Student: The target is a DUF551 domain-containing protein from Acinetobacter: MDIQRIKELALANGFKLKEQVSGNMDLNAYVYDFANAIEREVKAQAVPEWISVEDNLPEFDVPVLATNMKFKEGKFWWVFERCDSDDGWVWSRFGSCLNEAYCDDYEITHWMPLPNAPQEPAND
The starting binder is a nanobody, numbered sequentially along its chain: QVQLQESGGGLVQPGGSLRLSCAASGRTFNIISMSWFRQAPGKEREFVAVAVWRGGYTFYADSVQGRFTVSRDDAKNTVYLQMNSLKPEDTAVYYCAIAQRDESGKRENYWGQGTQVTVSA

This is the structural model for those sequences.
């Protein structure tokens, strides 16, 4: 977030410009420092990260990227779904859980949402 | 009840192409996906491809990636499988399957009767 936008938001929310050591009228430096700290915190929360299955589970029927972190990096991540069954649910590669005989039961520890499917670019 | 009817199978030479169709009829409500599976003689039925309704994703088995393309026609509740660069190991009965949720939210899966694809010189 740039300096001009921070100033606009601060003024809209009751902050005042004050004379600085330079003689210029501006927000106090700690207002910019606070705004940047808040932005950093929000962006860290918004950065895509692996979600532990112990913390949250995706909806059924939704393809997600999933992995087992116990297998070390680079080994195993793929598109999975939570697939419900009579005994609860299992992790299965998406599309393979259409028949209980074909339903894989993977041990998954973490997942994240997929991005939107690619779309053809608009023609020129 | 949902009924699935596959069509488009047949005999083709290696390197050839076929296009399979699968039309869903009857009581469809919330379609999750429509998929293709295949079963060669003496082998277990295996996943081939899936078209996901929500989000428009498609996924393929490694053995067909880059050669087969699944597509759908939402107005007809129909899925297609375009099979290019066919090989003798693609010889199998191809089955269409649908996963959906009924009006009460219960997951339902239905299978077609299959269509034979034979790739032979």
């Amino acid at each position: 977030m740039d300096i001009q936008r921070i100033k606009e938001l601060a003024l809209a929310n009751g902050f005042k410009l004050k004379e600085q050591v330079s003689g210029n009228m501006d927000l106090n430096a700690y207002v910019y420092d606070f705004a940047n700290a808040i932005e950093r915190e929000v962006k860290a929360q918004a950065v895509p990260e692996w979600i532990s299955v112990e913390d949250n589970l995706p909806e059924f029927d939704v393809p997600v990227l999933a992995t087992n972190m116990k297998f070390k990096e680079g080994k195993f991540w793929w598109v999975f779904e939570r697939c419900d069954s009579d005994d609860g649910w299992v992790w299965s590669r998406f599309g393979s859980c259409l028949n209980e005989a074909y339903c894989d039961d993977y041990e998954i520890t973490h997942w994240m949402p997929l991005p939107n499917a690619p779309q053809e670019p608009a023609n020129d | 009840q949902v009924q699935l009817q596959e069509s488009g199978g047949g005999l083709v030479q290696p390197g050839g192409s076929l296009r399979l169709s699968c039309a869903a009829s009857g009581r469809t409500f919330n379609i999750i996906s429509m998929s293709w599976f295949r079963q060669a003689p003496g082998k277990e039925r295996e996943f081939v491809a899936v078209a996901v309704w929500r989000g428009g994703y498609t996924f393929y088995a490694d053995s067909v990636q880059g050669r087969f393309t699944v597509s759908r026609d939402d107005a007809k509740n129909t899925v297609y499988l375009q099979m290019n660069s066919l090989k003798p190991e693609d010889t199998a009965v191809y089955y269409c399957a649908i996963a959906q949720r009924d009006e009460s939210g219960k997951r339902e899966n239905y299978w077609g009767q299959g269509t034979q694809v034979t790739v032979s010189a």
What is the site like?

Tutor: It combines the target's acidic Glu59, Asp61, Glu81 and Asp84 with nonpolar residues such as Pro63, Val79, Phe94 and Leu98. All structures and outcomes here are computed, not measured.

Student: Binder Tyr57 touches target Pro63, Leu114 and Ala117 and hydrogen-bonds to the Pro115 backbone; binder Arg101 forms salt bridges with target Asp61 and Asp84. True or false: Y57F+R101L changes binding very little.

Tutor: False; predicted binding deteriorates sharply, leaving no reliable pose. Leucine cannot form those bridges and phenylalanine lacks tyrosine's hydroxyl, so either could be responsible.

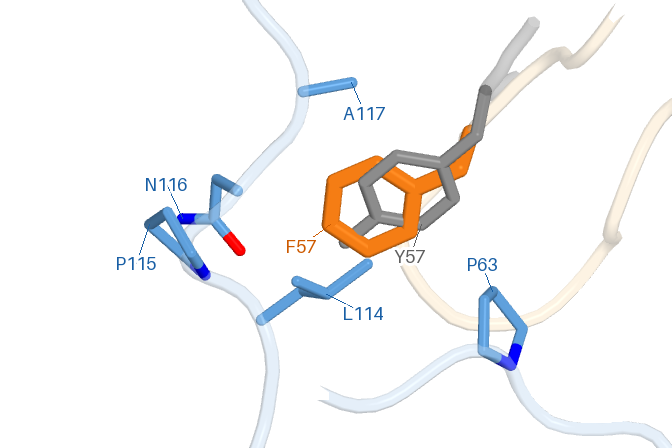
Y57F is shown with the old side chain gray, the new orange, and target Pro63, Leu114, Pro115 and Ala117 blue. Here and below, any dashes link polar atoms that lie close in one sampled model; a bond that most other predictions lack is treated as absent in the text.

Student: Binder Phe59 rests against target Pro63, Val79 and Phe94, and binder Asn109 against target Leu98. Does F59I+N109W improve complementarity?

Tutor: No, predicted binding worsens, and the mutant's placement is uncertain. Isoleucine may cover the nonpolar patch poorly, or tryptophan may crowd Leu98.

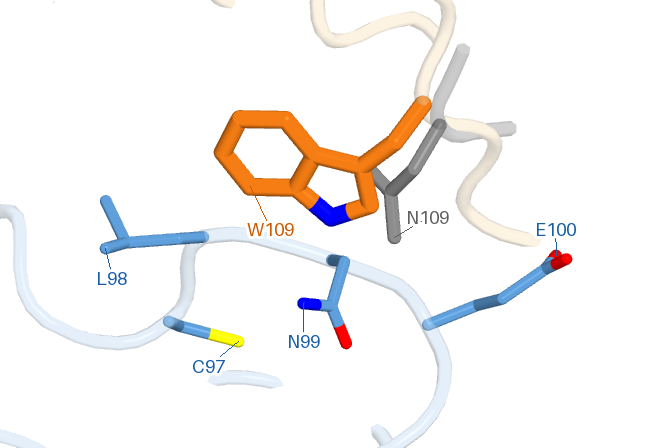
N109W is shown with target Cys97, Leu98 and Asn99.

Student: How does Y57K+F59W, replacing both rings beside target Pro63, affect the thermodynamic favourability of binding?

Tutor: It goes down in the prediction, with no dependable contacts to inspect. Lysine gives up a flat ring, while tryptophan may be too large.

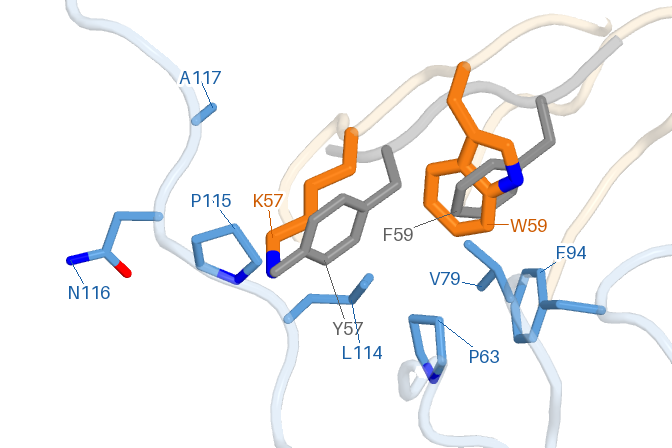
Y57K+F59W is shown with target Pro63, Val79, Phe94 and Leu114.

Student: True or false: Y57K+N109R, at the contacts with target Pro115 and Leu98, makes little difference.

Tutor: False; modelled binding is far weaker, without a settled pose. Despite the site's acidity, these positions face nonpolar residues, which may suit positive charges poorly.

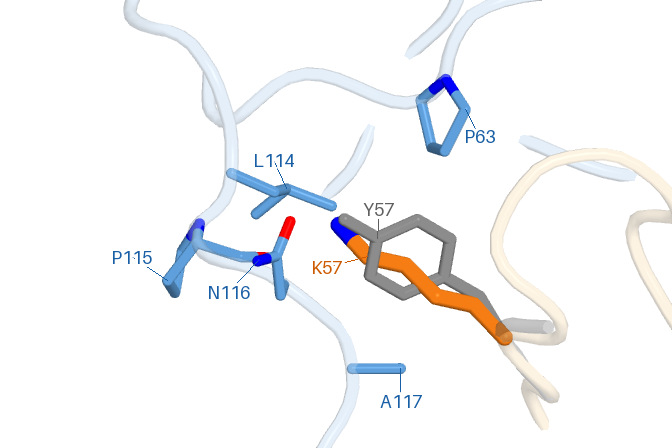
Y57K is shown with target Pro63, Leu114 and Pro115.

Student: Binder Val52 touches target Phe94. Does V52S+Y57H, which also changes the ring beside target Pro115, improve the fit?

Tutor: Yes, predicted binding improves, and this becomes the parent sequence. Ser52 still meets Phe94, while His57 keeps tyrosine's contacts except Pro63, including the backbone hydrogen bond. Binder Ser33 and Phe37 now reach target Phe94 and Ser96 respectively, and binder Ser35 hydrogen-bonds to the target's Gly95 backbone. The smaller side chains may together let the nanobody settle closer.

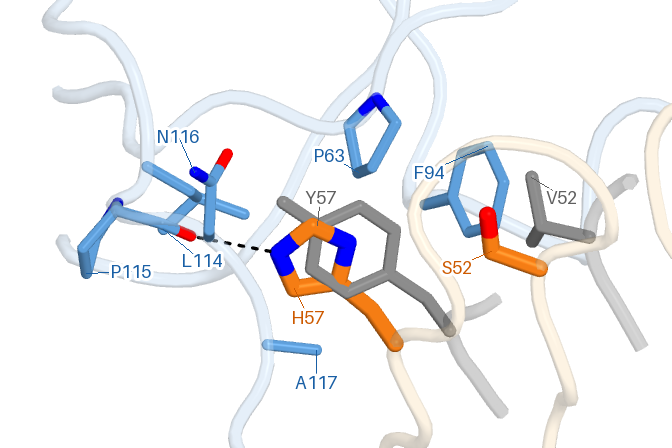
V52S+Y57H is shown with target Phe94, Leu114 and Pro115.

Student: Binder Ser33 touches target Phe94, and binder Asn109 now both touches target Leu98 and hydrogen-bonds to its backbone. How does S33F+N109S affect favourability?

Tutor: It is predicted to rise, so both replacements join the parent sequence. Phe33 spreads across target Phe94, Gly95 and Leu98, while Ser109 touches Leu98 without the hydrogen bond. Burying more nonpolar surface plausibly helps, though neither replacement is tested alone.

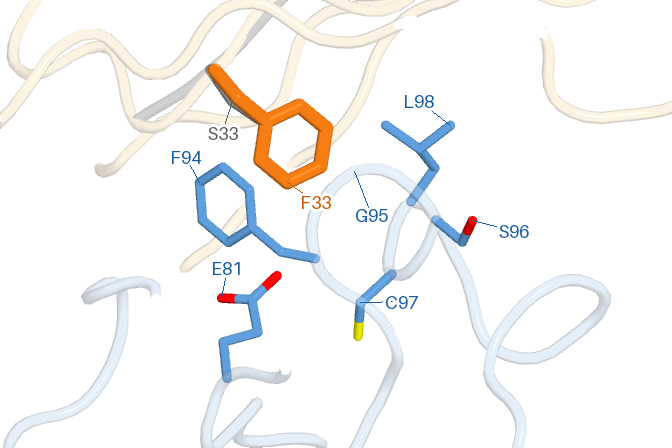
S33F is shown with target Phe94, Gly95 and Leu98.

Student: Binder Arg107 pairs with target Asp61 and Glu81, touches Cys83 and Cys97, and hydrogen-bonds to the latter's backbone. True or false: R101L+R107W, replacing it and its fellow salt-bridging arginine, changes little.

Tutor: False; computed binding deteriorates greatly, and no trustworthy pose emerges. Hydrophobic replacements probably leave the acidic cluster without charge partners.

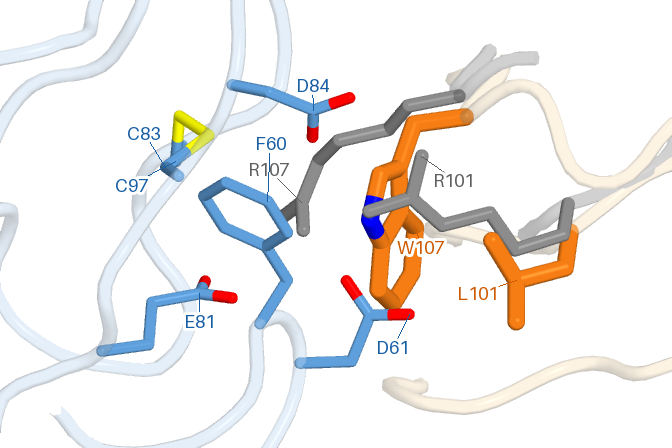
R101L+R107W is shown with target Asp61, Glu81 and Asp84.

Student: Does F59M+R107Y improve complementarity where the ring meets target Val79 and the arginine meets target Glu81?

Tutor: No, predicted binding is much worse, and the arrangement is unresolved. Tyrosine lacks arginine's charge, and flexible methionine may be a poor substitute for a ring.

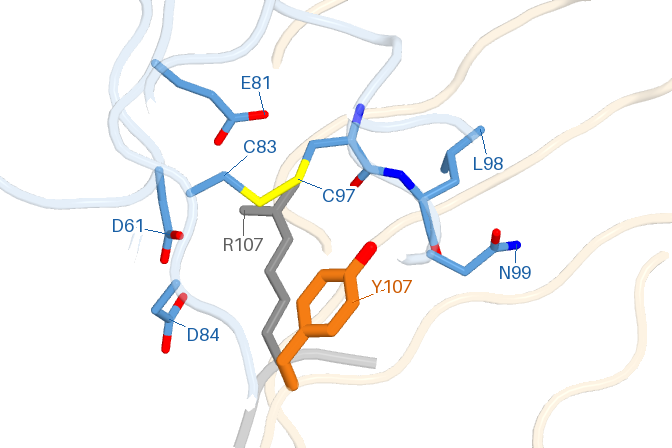
R107Y is shown with target Asp61, Glu81 and Cys97.

Student: Binder Arg101 still bridges target Asp61 and Asp84, and binder Ser109 adjoins target Leu98. How favourable is binding with R101N+S109F?

Tutor: Far less so in the model, which cannot place this mutant reliably. Short, neutral asparagine cannot preserve the salt bridges, and phenylalanine may add crowding.

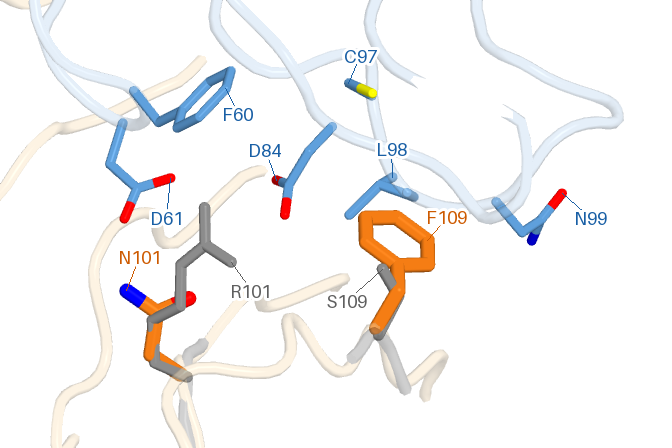
R101N+S109F is shown with target Asp61, Asp84 and Leu98.

Student: Binder Val50 contacts target Phe94 and Gly95; binder His57 contacts target Leu114, Pro115 and Ala117. True or false: V50P+H57Y changes binding very little.

Tutor: True, as predicted, and the parent sequence stays. Pro50 only grazes Phe94 and Gly95, as Tyr57 does Leu114 and Pro115. Binder Arg54 gains target Pro63, while binder Phe59 trades Pro63 for target Trp78, so gains may offset losses.

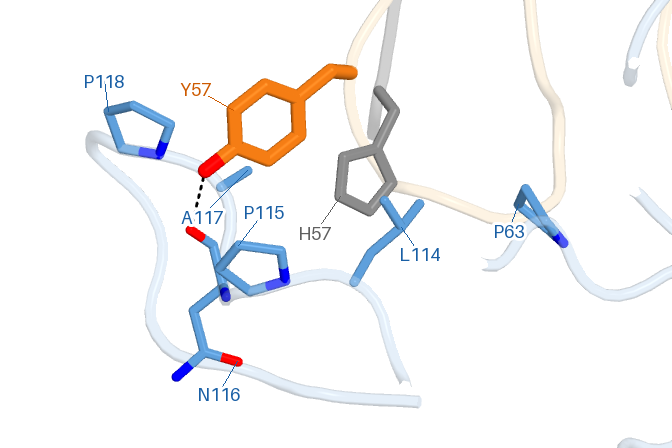
H57Y is shown with target Leu114, Pro115 and Ala117.

Student: Binder Gly55 just brushes target Ala117. Does G55D+R107I, which also replaces the arginine at target Asp61 and Glu81, improve the fit?

Tutor: No, expected binding worsens severely, with no credible pose. Losing a positive charge and adding a negative one probably both disagree with this acidic surface.

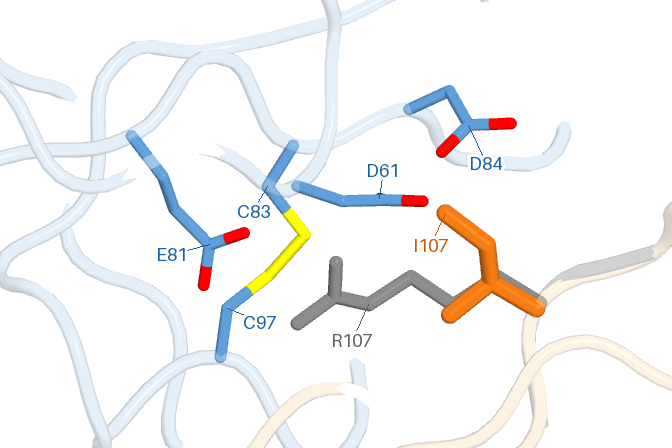
R107I is shown with target Asp61, Glu81 and Cys83.

Student: What happens to favourability with R101G+S109D, at the contacts with target Asp61, Asp84 and Leu98?

Tutor: It falls steeply in the prediction, and the geometry is uncertain. Glycine removes the bridging side chain, and aspartate may be costly to bury beside leucine.

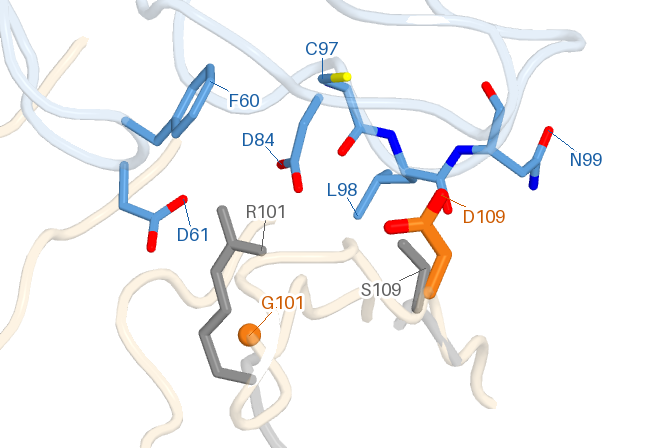
R101G+S109D is shown with target Asp61, Asp84 and Leu98.

Student: True or false: F59N+S109N, replacing the ring on target Pro63, Val79 and Phe94 and the serine on target Leu98, matters little.

Tutor: False; predicted binding deteriorates greatly. Asn59 only skims target Trp78, Val79, Arg93 and Phe94, and binder His57 loses target Ala117. Asn109 regains the Leu98 backbone hydrogen bond it makes in an earlier parent sequence, so the missing ring is the likelier cause.

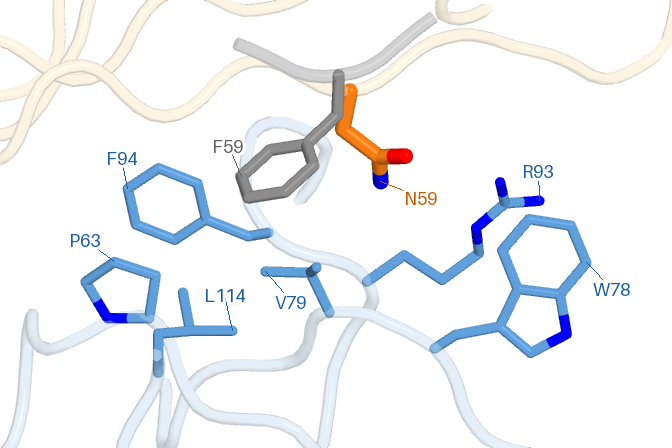
F59N is shown with target Pro63, Val79 and Phe94.

Student: Binder Gly55 lightly contacts target Ala117, as binder Ala99 does target Cys97 and Leu98. Does G55S+A99W improve complementarity?

Tutor: No, modelled binding is far worse. Ser55 hardly reaches target Pro63 and Ala117. Trp99 lies against Leu98, but binder Ala97 loses that contact, binder Ile32 loses target Phe94, and binder Arg107 loses its backbone hydrogen bond to target Cys97. Tryptophan's bulk may displace its neighbours.

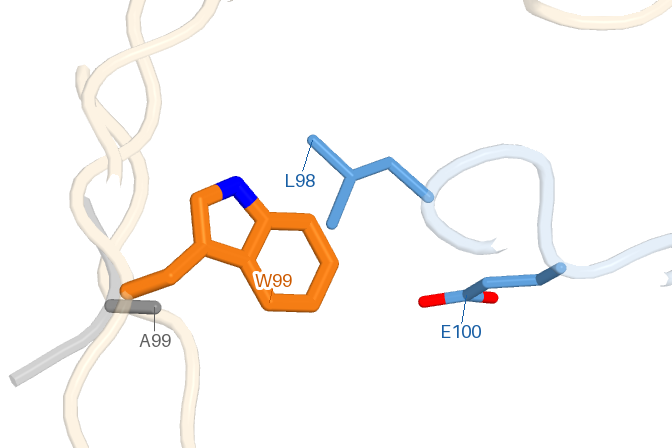
A99W is shown with target Leu98 and Glu100.

Student: Binder Phe33 covers target Phe94, Gly95 and Leu98, while binder Gly56 grazes target Ala117. How does F33N+G56Y affect favourability?

Tutor: It is predicted to drop sharply. Asn33 makes only glancing contacts, and Tyr56 still just grazes Ala117. Binder Ile32, Phe37 and Arg107 lose target Phe94, Ser96 and Cys83 respectively. Lost nonpolar coverage may contribute, but serine is tolerated at binder position 33, so replacing the flexible glycine may matter too.

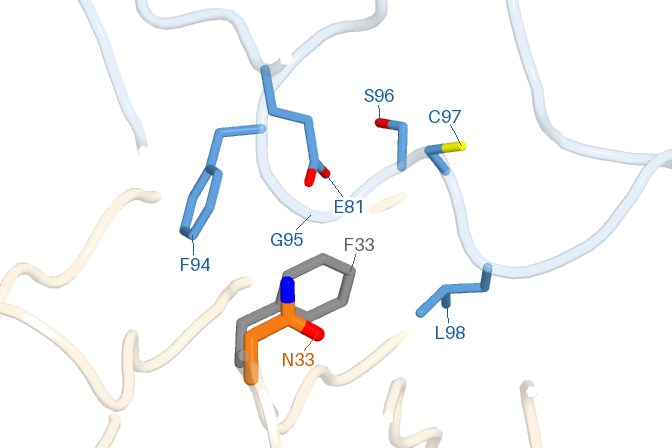
F33N is shown with target Phe94, Gly95 and Leu98.

Student: Binder Gly55 scarcely meets target Ala117, and binder Ser104 has no consistent target contact. True or false: G55T+S104G changes little.

Tutor: False; predicted binding improves, and both replacements are kept. Thr55 sits against target Val62 and Pro63, binder His57 reaches Pro63, and binder Arg54 hydrogen-bonds to the target's Phe60 backbone, although binder Ile32 loses target Phe94. Threonine may fill spare space; contacts do not explain any contribution from Gly104.

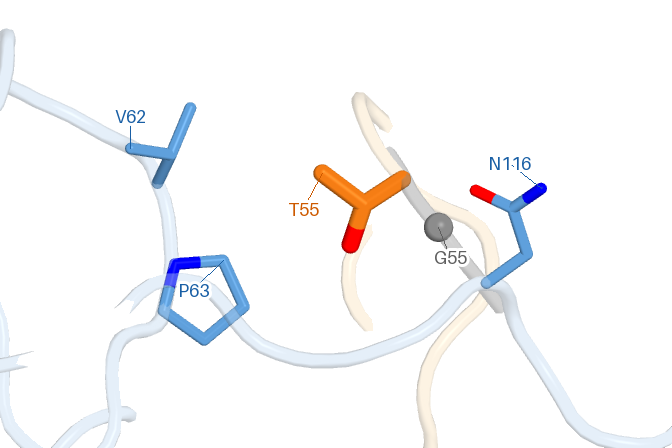
G55T is shown with target Val62, Pro63 and Asn116.

Student: Which design is best overall?

Tutor: The one carrying S33F+V52S+G55T+Y57H+S104G+N109S: QVQLQESGGGLVQPGGSLRLSCAASGRTFNIIFMSWFRQAPGKEREFVAVASWRTGHTFYADSVQGRFTVSRDDAKNTVYLQMNSLKPEDTAVYYCAIAQRDEGGKRESYWGQGTQVTVSA
Its predicted binding is far better than the starting nanobody's, with moderate confidence in the interface.

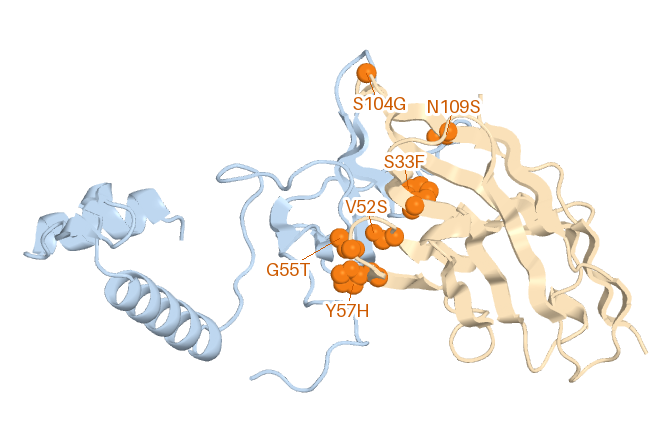
The final complex is shown with the target pale blue, the binder pale orange, and side chains that differ from the start as orange spheres.

Student: What does this target want from a binder?

Tutor: The predictions favour binder Arg101 and Arg107 against target Asp61, Glu81 and Asp84. Every mutant lacking either fares much worse, though each carries a second replacement. They also favour binder Phe33 and Phe59 over the nonpolar surface around target Phe94, threonine at binder position 55, a compact hydrogen-bonding ring at 57, and small residues at 52 and 109, with the gains all coming in pairs. They discourage combinations that strip those arginines or phenylalanines, add acidic residues, or put lysine at binder position 57 or bulk at 56, 99 or 109.